An arginine on a helix of the target, an aspartyl-phosphate phosphatase of the Spo0E family from Eubacteriales, lay at the centre of the binding site, where glutamates from both chains of an antibody Fv reached toward it. Mostly charged and polar residues surrounded it, while the target's N-terminal helix offered leucines and methionines.

The target sequence was: MSKELMYILITKMHLRLNDLIEKNNFDLLNEEVLHYSQRLDKILSLYNRIVQRDKTYAFSLSHLNKAARCN

The starting Fv was: VH: QVQLVQSGAEVKKPGASVKVSCKAFGYTSTNSSMHWVRQAPGQGLEWVGWIGPYRGKTNYAQKFQGRVTMTRDTSISTAYMELSRLRSDDTAVYYCARESSPDDEDDNYYYWGQGTMVTVSS VL: DIQMTQSPSSVSASVGDRVTIACRASQSIWFDLNWYQQRPGKAPQLLIYAYHILQSGVPSRFSGSGSGTDFTLTINSLQPEDFATYYCQQEFSYPSTFGGGTKLEIK

Structure prediction before any mutation:
């Protein structure tokens, strides 16, 4: 799963959320609006975990490279 | 790991009501949507309705409007679906399906219960 | 209500085949399409959400594609455990609706 595809999805979900807010007369406490906001937060959480895993991997490679150079 | 466990099979007569429970086990938030889906023997999936994650607002498919009530008791992590004025074509397996919450810290998007067979016969 | 039309209603295929299942919505559902697998006697299991994102633990031989109204589930290199009925579902608007299902049988 590509981070780029998830980022595009997140962007589209923000547009959809704005549409739902407008359709519900800007009632941010409307249950449909709150539900969709929760879905967006789920996708953001997944995206952030993927990004964090990539940072951990890159950090591990960096430490290995430093150790190799010091020898 | 979240697991949904539904109440046992029910045999009912036409005109009666049935109440199916769906209890969540494992760590779960109270901010989860619950969907109910049924499947008549040999048939496809049919959405019955939904109860929202925050305010308990419900949406029911038109054919169930007036006969179904969906509720939740967050203190025991249990959702309920009650279907009244049962008729023979309500015979089906009834599933609960929980949308995961961001607070669940879980890669799964949905969890499904094992299903509850409801048989309506004279 | 948004009608979901699945095709074919059944397909026979061999292990190793590439299988494609189509789902069409009666109006645009943007990206709000899920794919489910249901093995005989079991509850449905989510394969794909947001038309193309694989659920955790789903094998990479499954993929989803599509846009707006026309969506496709593809199984590359069919395995014996892929024997099941497959359903699409829209979650764009209430009531949520399912396609009629596609039964995948081994030849």
């Amino acid at each position: 799963m590509s981070k780029e595809l998830m980022y595009i999805l997140i962007t589209k979900m923000h547009l959809r959320l704005n549409d739902l807010i407008e359709k519900n007369n800007f009632d941010l406490l409307n249950e449909e609006v709150l539900h969709y906001s929760q879905r967006l937060d789920k996708i953001l959480s997944l995206y952030n975990r993927i990004v964090q895993r990539d940072k951990t991997y890159a950090f591990s490679l960096s430490h290995l490279n430093k150790a190799a150079r010091c020898n | 790991q979240v697991q949904l466990v539904q109440s046992g099979a029910e045999v009912k007569k036409p005109g009666a009501s049935v109440k199916v429970s769906c209890k969540a086990f494992g760590y779960t938030s109270t901010n989860s949507s619950m969907h109910w889906v049924r499947q008549a023997p040999g048939q496809g999936l049919e959405w019955v309705g939904w109860i929202g994650p925050y305010r308990g607002k419900t949406n029911y498919a038109q054919k169930f409007q007036g006969r179904v009530t969906m509720t939740r008791d967050t203190s025991i992590s249990t959702a309920y679906m009650e279907l009244s004025r049962l008729r023979s074509d309500d015979t089906a397996v009834y599933y609960c399906a929980r949308e995961s919450s961001p607070d669940d810290e879980d890669d799964n998007y949905y969890y499904w219960g094992q299903g509850t067979m409801v048989t309506v016969s004279s | 209500d948004i009608q979901m039309t699945q095709s074919p209603s059944s397909v026979s295929a061999s292990v190793g085949d590439r299988v494609t299942i189509a789902c069409r919505a009666s109006q645009s559902i943007w990206f709000d399409l899920n794919w489910y697998q249901q093995r005989p006697g079991k509850a449905p299991q989510l394969l794909i959400y947001a038309y193309h994102i694989l659920q955790s633990g789903v094998p990479s031989r499954f993929s989803g594609s599509g846009s707006g109204t026309d969506f496709t589930l593809t199984i590359n290199s069919l395995q014996p455990e892929d024997f099941a009925t497959y359903y699409c579902q829209q979650e764009f608007s209430y009531p949520s609706t399912f396609g009629g299902g596609t039964k995948l049988e081994i030849k």

Nothing here was measured: both the structures and the outcomes came from computational prediction. Binder residues carry the prefix H: or L: for the heavy or light chain, and unprefixed residues, such as the central Arg39, belong to the target. Numbering runs sequentially along each chain and follows no antibody scheme. Each design was made from the best one so far, called the parent.

The first design was H:p.Ser33Arg + H:p.Ser100Asp. In the starting Fv, H:Ser33 in CDR-H1 lay against His35 and hydrogen-bonded to it, while H:Ser100 in CDR-H3 made a backbone hydrogen bond to Lys42. Predicted affinity was far lower, and the edits were dropped. The complex could not be modelled reliably, leaving no new contacts to interpret. An arginine may have been too bulky beside His35, but the aspartate could also have been responsible.

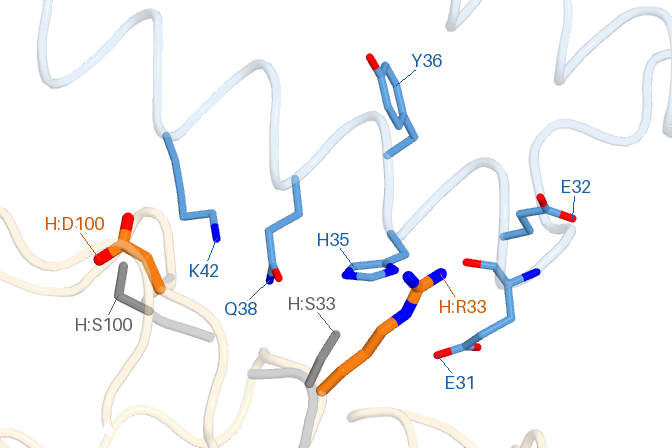
H:p.Ser33Arg + H:p.Ser100Asp is laid onto the parent's pose near His35 and Lys42, with old side chains gray, new ones orange and target residues blue. Each close-up shows one of several predicted models, with close polar atoms joined by dashes; the text follows the consensus of the predictions, so the two can differ.

Next came H:p.Asn31His + L:p.Asp32Glu, in the first CDR of each chain. H:Asn31 had made a backbone hydrogen bond to Gln38, and L:Asp32 had only grazed Tyr36. This design ranked higher and became the parent. The histidine kept the backbone bond, while the glutamate formed salt bridges with Arg16 and Arg39 and a hydrogen bond to Tyr36. An extra methylene plausibly brought the carboxylate within reach of the arginines, although neither edit was tested alone.

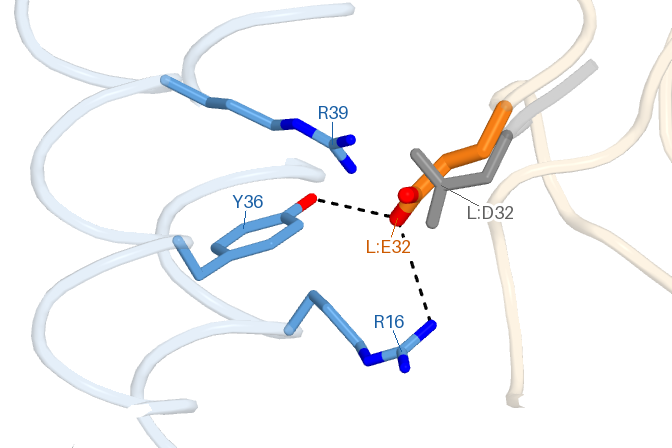
L:p.Asp32Glu is shown with Arg16, Tyr36 and Arg39.

H:p.Gly52Tyr + L:p.Tyr49Leu replaced a CDR-H2 glycine that scarcely reached Glu31 and a framework tyrosine that rested on Ile43. The pair was predicted to be deleterious. The new tyrosine met Leu34 and His35, but neighbouring H:Pro53 lost its packing against Glu31 and His35, and the leucine only brushed Arg39 and Ile43. Either crowding in CDR-H2 or poorer coverage of Ile43 could explain the loss.

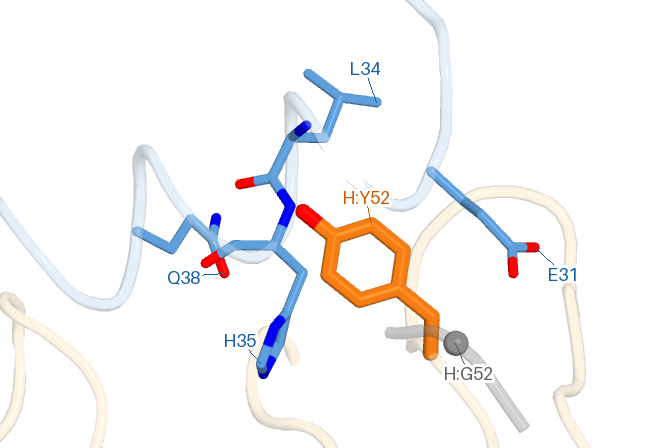
H:p.Gly52Tyr is shown with Glu31, Leu34, His35 and Gln38.

In H:p.Ser100Gln + L:p.Glu91Tyr, the serine whose backbone bonded to Lys42 changed together with a CDR-L3 glutamate that formed a salt bridge with Arg39. The design ranked lower than the parent. Glutamine preserved the backbone bond and tyrosine still lay against Arg39, but that arginine lost its salt bridges to both L:Glu91 and L:Glu32. Weaker charge pairing was a likely cause, though the glutamine's share remained unknown.

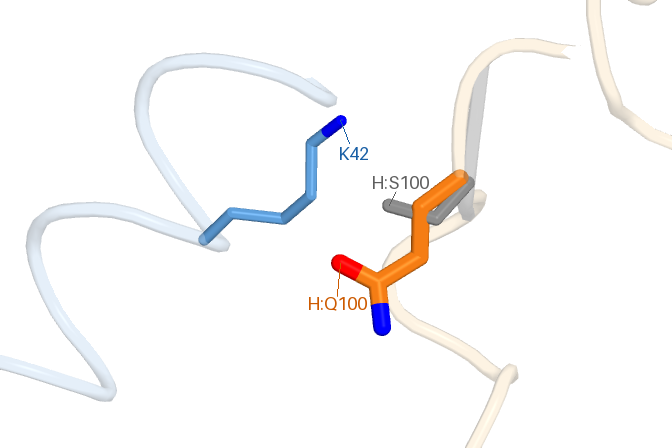
H:p.Ser100Gln appears beside Lys42, with the parent laid onto the new pose.

The single edit L:p.Phe92Asp altered a CDR-L3 residue that packed against Arg16 and bonded to it through the backbone. It was expected to reduce affinity. Aspartate made a salt bridge with Arg16 in place of those contacts, and the heavy chain's bonds to Lys42 were rearranged. An exposed ion pair competes with water, so it may have been worth less than an aromatic ring lying along the arginine.

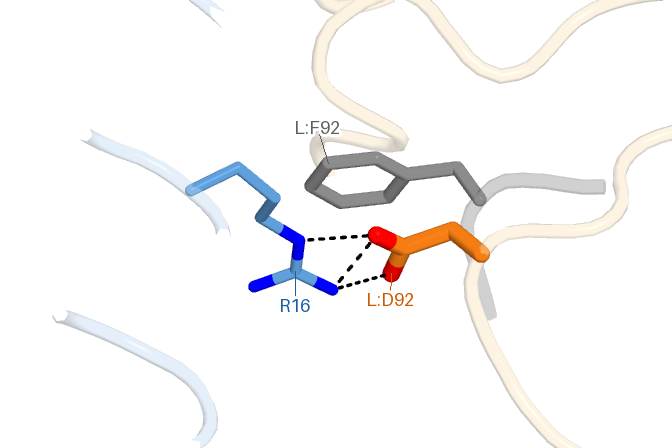
L:p.Phe92Asp is shown beside Arg16.

H:p.Ser101Thr + L:p.Phe31Tyr added a methyl group to a CDR-H3 serine in faint contact with Gln38 and Lys42, and a hydroxyl to a CDR-L1 ring seated on Leu9, Lys12 and Met13. Predicted affinity was essentially unchanged, so the parent stayed. Threonine packed against Gln38, and tyrosine kept the ring's contacts while adding a hydrogen bond to Tyr36. The loss of the bond between H:Ser33 and His35 may have offset these gains.

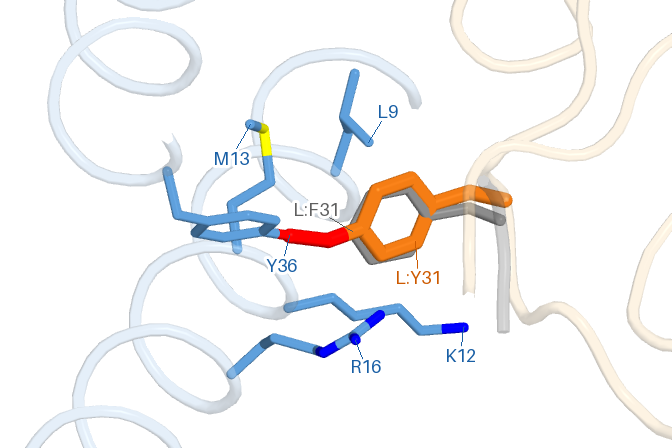
L:p.Phe31Tyr is shown with Leu9, Lys12, Met13 and Tyr36.

H:p.Tyr54Asn shortened a CDR-H2 residue that touched Leu34, hydrogen-bonded to Gln38 and made a backbone bond to Glu31. It ranked lower. Asparagine retained the contacts with Glu31 and Leu34 but lost Gln38, and H:Arg55 gained a salt bridge with Asp27. The tyrosine's reach and broad surface seemed to matter more than that new ion pair.

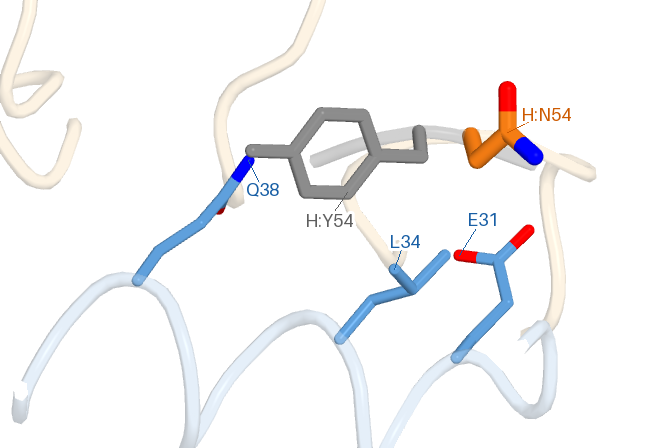
H:p.Tyr54Asn is shown with Glu31, Leu34 and Gln38.

Next door, H:p.Pro53Gly removed a ring that sat against Glu31, His35 and Gln38. The edit was predicted to be neutral and was not kept. Glycine traded that packing for a backbone hydrogen bond to Glu31, while polar contacts shifted around His35, Arg39 and Lys42. A more flexible loop may have recovered through its backbone what the side chain had supplied.

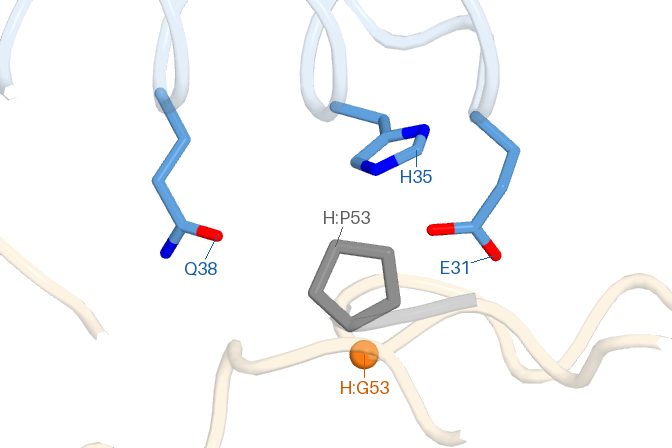
H:p.Pro53Gly is shown with Glu31, His35 and Gln38.

L:p.Phe92Trp enlarged the ring lying against Arg16. This design ranked about level with the parent, which was retained. Tryptophan kept both the packing and the backbone bond, consistent with a preference for an aromatic residue here. L:Glu32 lost its salt bridges without an evident penalty, a warning against reading too much into any one modelled contact.

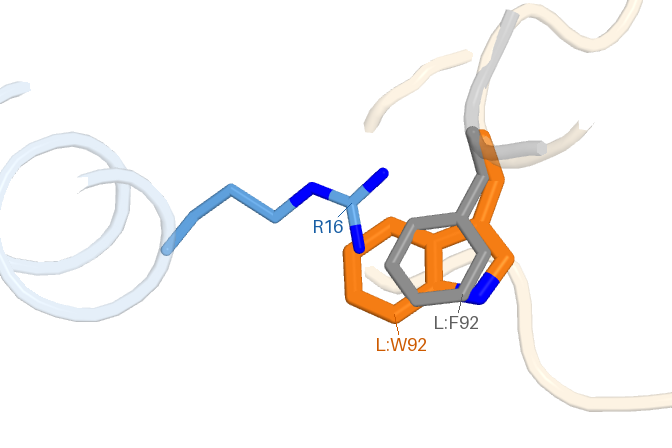
L:p.Phe92Trp is shown beside Arg16.

H:p.Gly52Lys + L:p.Phe92Gln changed the glycine at the fringe of Glu31 and, again, the phenylalanine on Arg16. The combination was predicted to be strongly deleterious. No dependable binding arrangement emerged, so contacts could not explain the result. It was compatible with limited room at H:Gly52, a need for a ring at L:Phe92, or both.

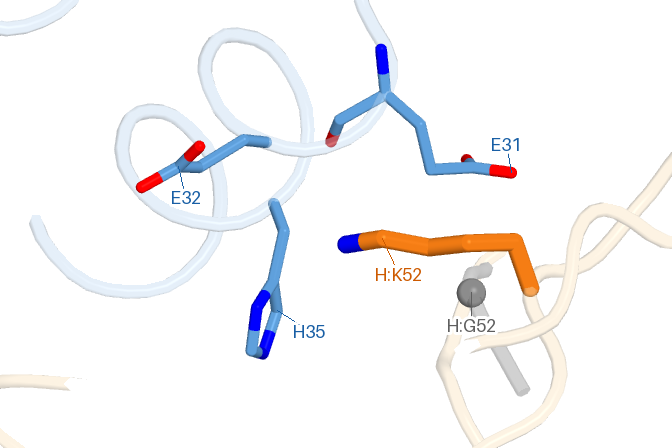
H:p.Gly52Lys is laid onto the parent's pose near Glu31, Glu32 and His35.

The following design was H:p.Arg55Asp + L:p.Trp30Tyr. The CDR-H2 arginine had packed against Leu29 and Glu31, bonding to the backbone of Leu29 and, through its own backbone, to Glu31; the CDR-L1 tryptophan had leaned on Lys12. Predicted affinity was lower. Aspartate kept the Glu31 contacts but lost Leu29 and placed like charges close together, while tyrosine found no stable partner. Repulsion and lost packing may both have contributed.

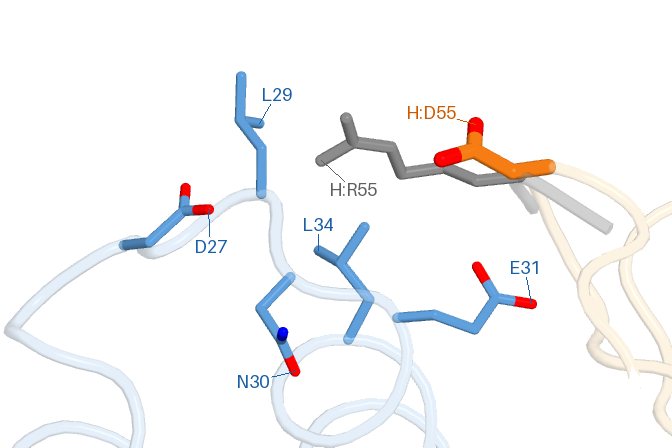
H:p.Arg55Asp is shown with Asp27, Leu29 and Glu31.

H:p.Ser101Thr + H:p.Tyr109Phe lay entirely in CDR-H3, where the serine skimmed Gln38 and Lys42 and the tyrosine rested on Lys42. These edits were expected to enhance affinity, and both were carried forward. Threonine packed against Gln38 and made a backbone bond to Lys42, and phenylalanine settled among Met1, Ile43 and Leu46. H:Asp106 also gained backbone bonds to Lys42 and Arg49. Without its hydroxyl, the ring probably suited this nonpolar surface better. The threonine's earlier appearance in a neutral pair hinted at a role for phenylalanine but did not isolate it.

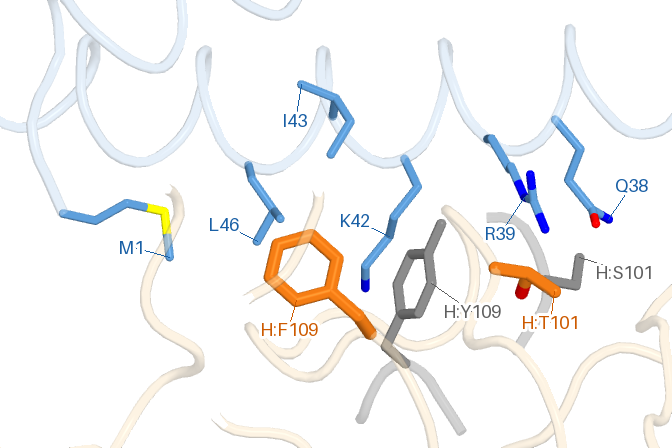
H:p.Ser101Thr + H:p.Tyr109Phe is shown with Met1, Gln38, Lys42, Ile43 and Leu46.

On this new parent, H:p.Pro102Ala replaced a CDR-H3 proline in contact with Asp41 and Lys42. Predicted affinity hardly moved, and the proline stayed. Alanine touched only Asp41, and Lys42 exchanged its backbone partner H:Thr101 for H:Asn108. The loop apparently had alternative ways to hold this lysine.

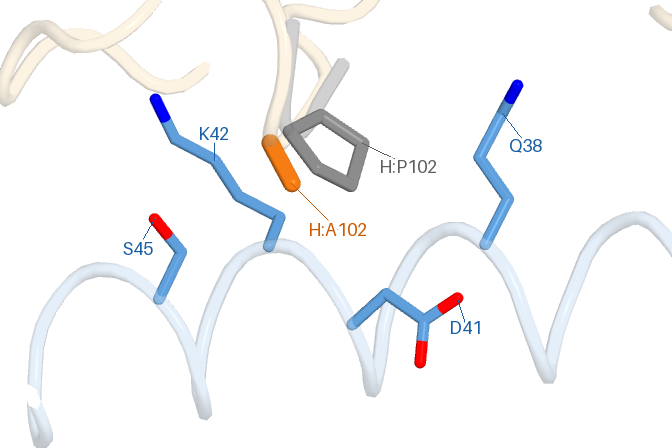
H:p.Pro102Ala is shown with Gln38, Asp41, Lys42 and Ser45.

L:p.Leu54Phe changed a CDR-L2 leucine that only just reached Met1. It was predicted to be neutral and was left behind. Phenylalanine made the same marginal contact, suggesting that the position lay too far out for added bulk to count.

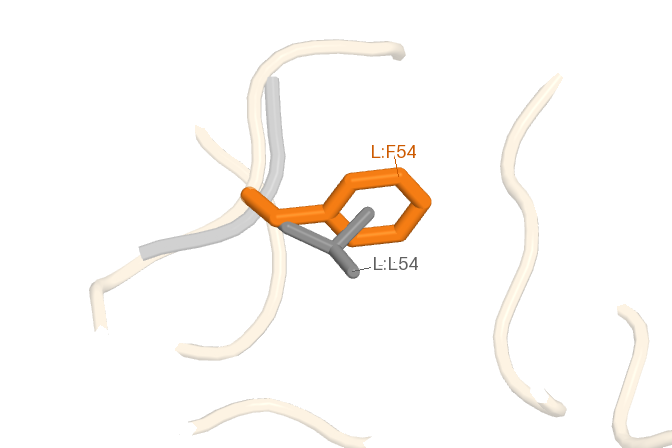
L:p.Leu54Phe is shown with no target residue near enough to draw.

H:p.Gly56Asn + L:p.Trp30Lys altered a CDR-H2 glycine whose backbone bonded to Glu31, and the tryptophan that in this parent lay against Arg16 and Asp19. The design ranked about the same and was not adopted. Asparagine kept the backbone bond, which needs no particular side chain, and lysine made only glancing contact with Asp19. The tryptophan, whose partners varied between parents, seemed not to be an essential anchor.

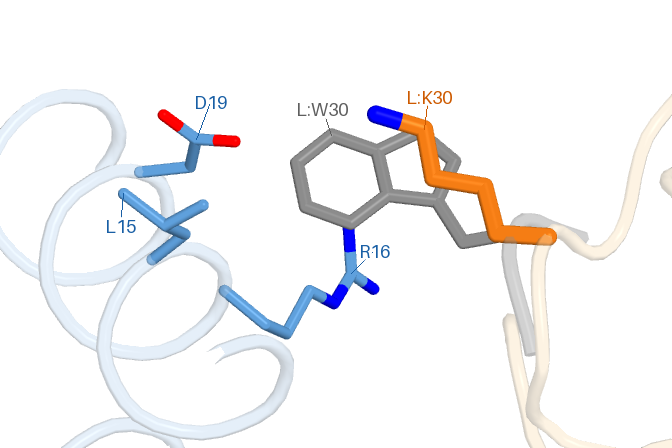
L:p.Trp30Lys is shown with Leu15, Arg16 and Asp19.

Then came H:p.Tyr54Lys + H:p.Glu99Tyr. The old tyrosine had covered Leu34 and Gln38 and made a backbone bond to Glu31; the CDR-H3 glutamate had packed against and bonded to His35 and formed a salt bridge with Arg39. Together the edits were expected to reduce affinity. Lysine kept only Leu34, and the new tyrosine lay against His35, Arg39 and Lys42 without the glutamate's polar bonds. Packing may have been a poor substitute for charge pairing, but replacing H:Tyr54 had already been unfavourable on its own.

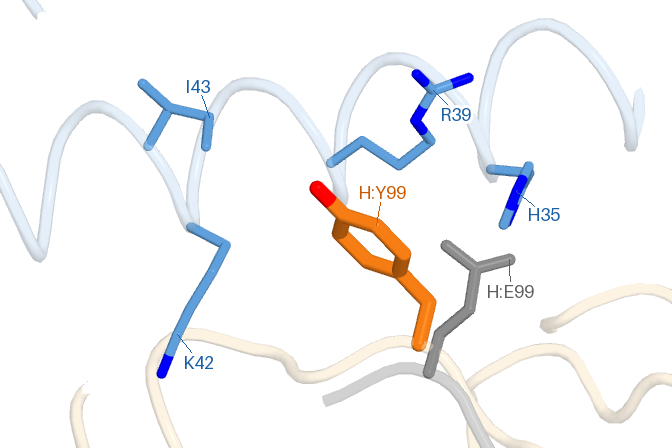
H:p.Glu99Tyr is shown with His35, Arg39, Lys42 and Ile43.

L:p.His52Phe replaced a CDR-L2 histidine that touched Leu5. Predicted affinity was higher, and the edit was kept. Phenylalanine spread across Met1, Leu5, Met6 and Leu9. Because the edit stood alone, the gain belonged to it, most likely because a nonpolar ring covered this hydrophobic patch better than a polar imidazole.

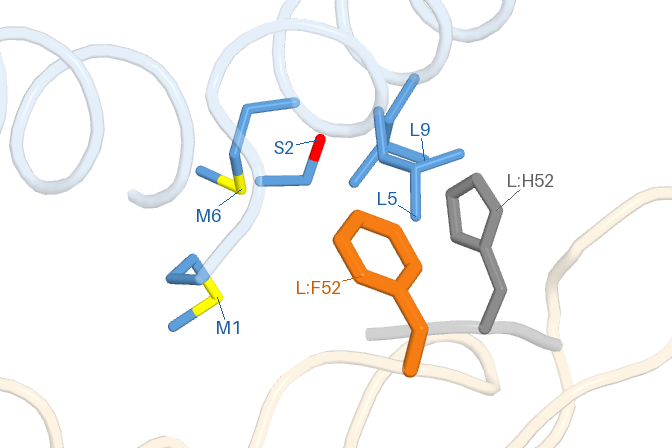
L:p.His52Phe is shown with Met1, Leu5, Met6 and Leu9.

That design was the best overall, carrying H:p.Asn31His + H:p.Ser101Thr + H:p.Tyr109Phe + L:p.Asp32Glu + L:p.His52Phe. It ranked far higher than the starting Fv, although its interface was predicted with only moderate confidence.

Its sequence was: VH: QVQLVQSGAEVKKPGASVKVSCKAFGYTSTHSSMHWVRQAPGQGLEWVGWIGPYRGKTNYAQKFQGRVTMTRDTSISTAYMELSRLRSDDTAVYYCARESTPDDEDDNFYYWGQGTMVTVSS VL: DIQMTQSPSSVSASVGDRVTIACRASQSIWFELNWYQQRPGKAPQLLIYAYFILQSGVPSRFSGSGSGTDFTLTINSLQPEDFATYYCQQEFSYPSTFGGGTKLEIK

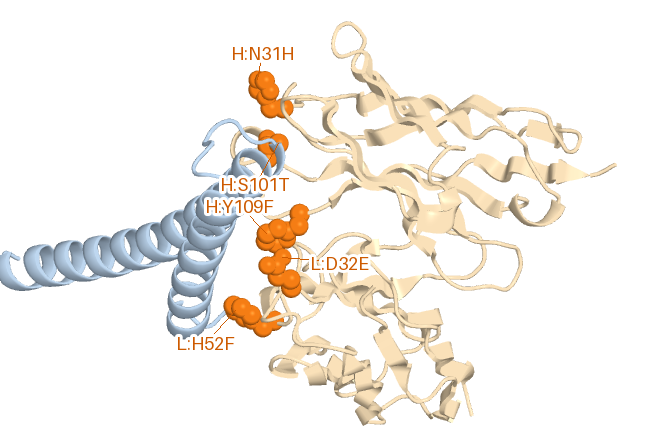
The whole final complex is shown with the target pale blue, the binder pale orange and the side chains that differ from the start as orange spheres.

The predictions favoured a binder that met the target's basic centre with carboxylates and its hydrophobic patches with rings. In the best design, H:Glu99, L:Glu91 and L:Glu32 surrounded Arg39, with L:Glu32 also reaching Arg16 and Tyr36. L:Phe52 and L:Phe31 covered the N-terminal helix, H:Phe109 and L:Tyr49 covered Ile43, and the backbones of CDR-H2 and CDR-H3 held Glu31 and Lys42, respectively. Single edits gave the clearest guidance: phenylalanine over histidine at L:52, an aromatic ring over aspartate at L:92, and tyrosine over asparagine at H:54.

With less certainty, because the edits came in pairs, the predictions favoured keeping H:Ser33 and H:Gly52 small. They also argued against trading the glutamates around Arg39 for rings, shrinking L:Tyr49, or replacing H:Arg55 with an acid beside Glu31.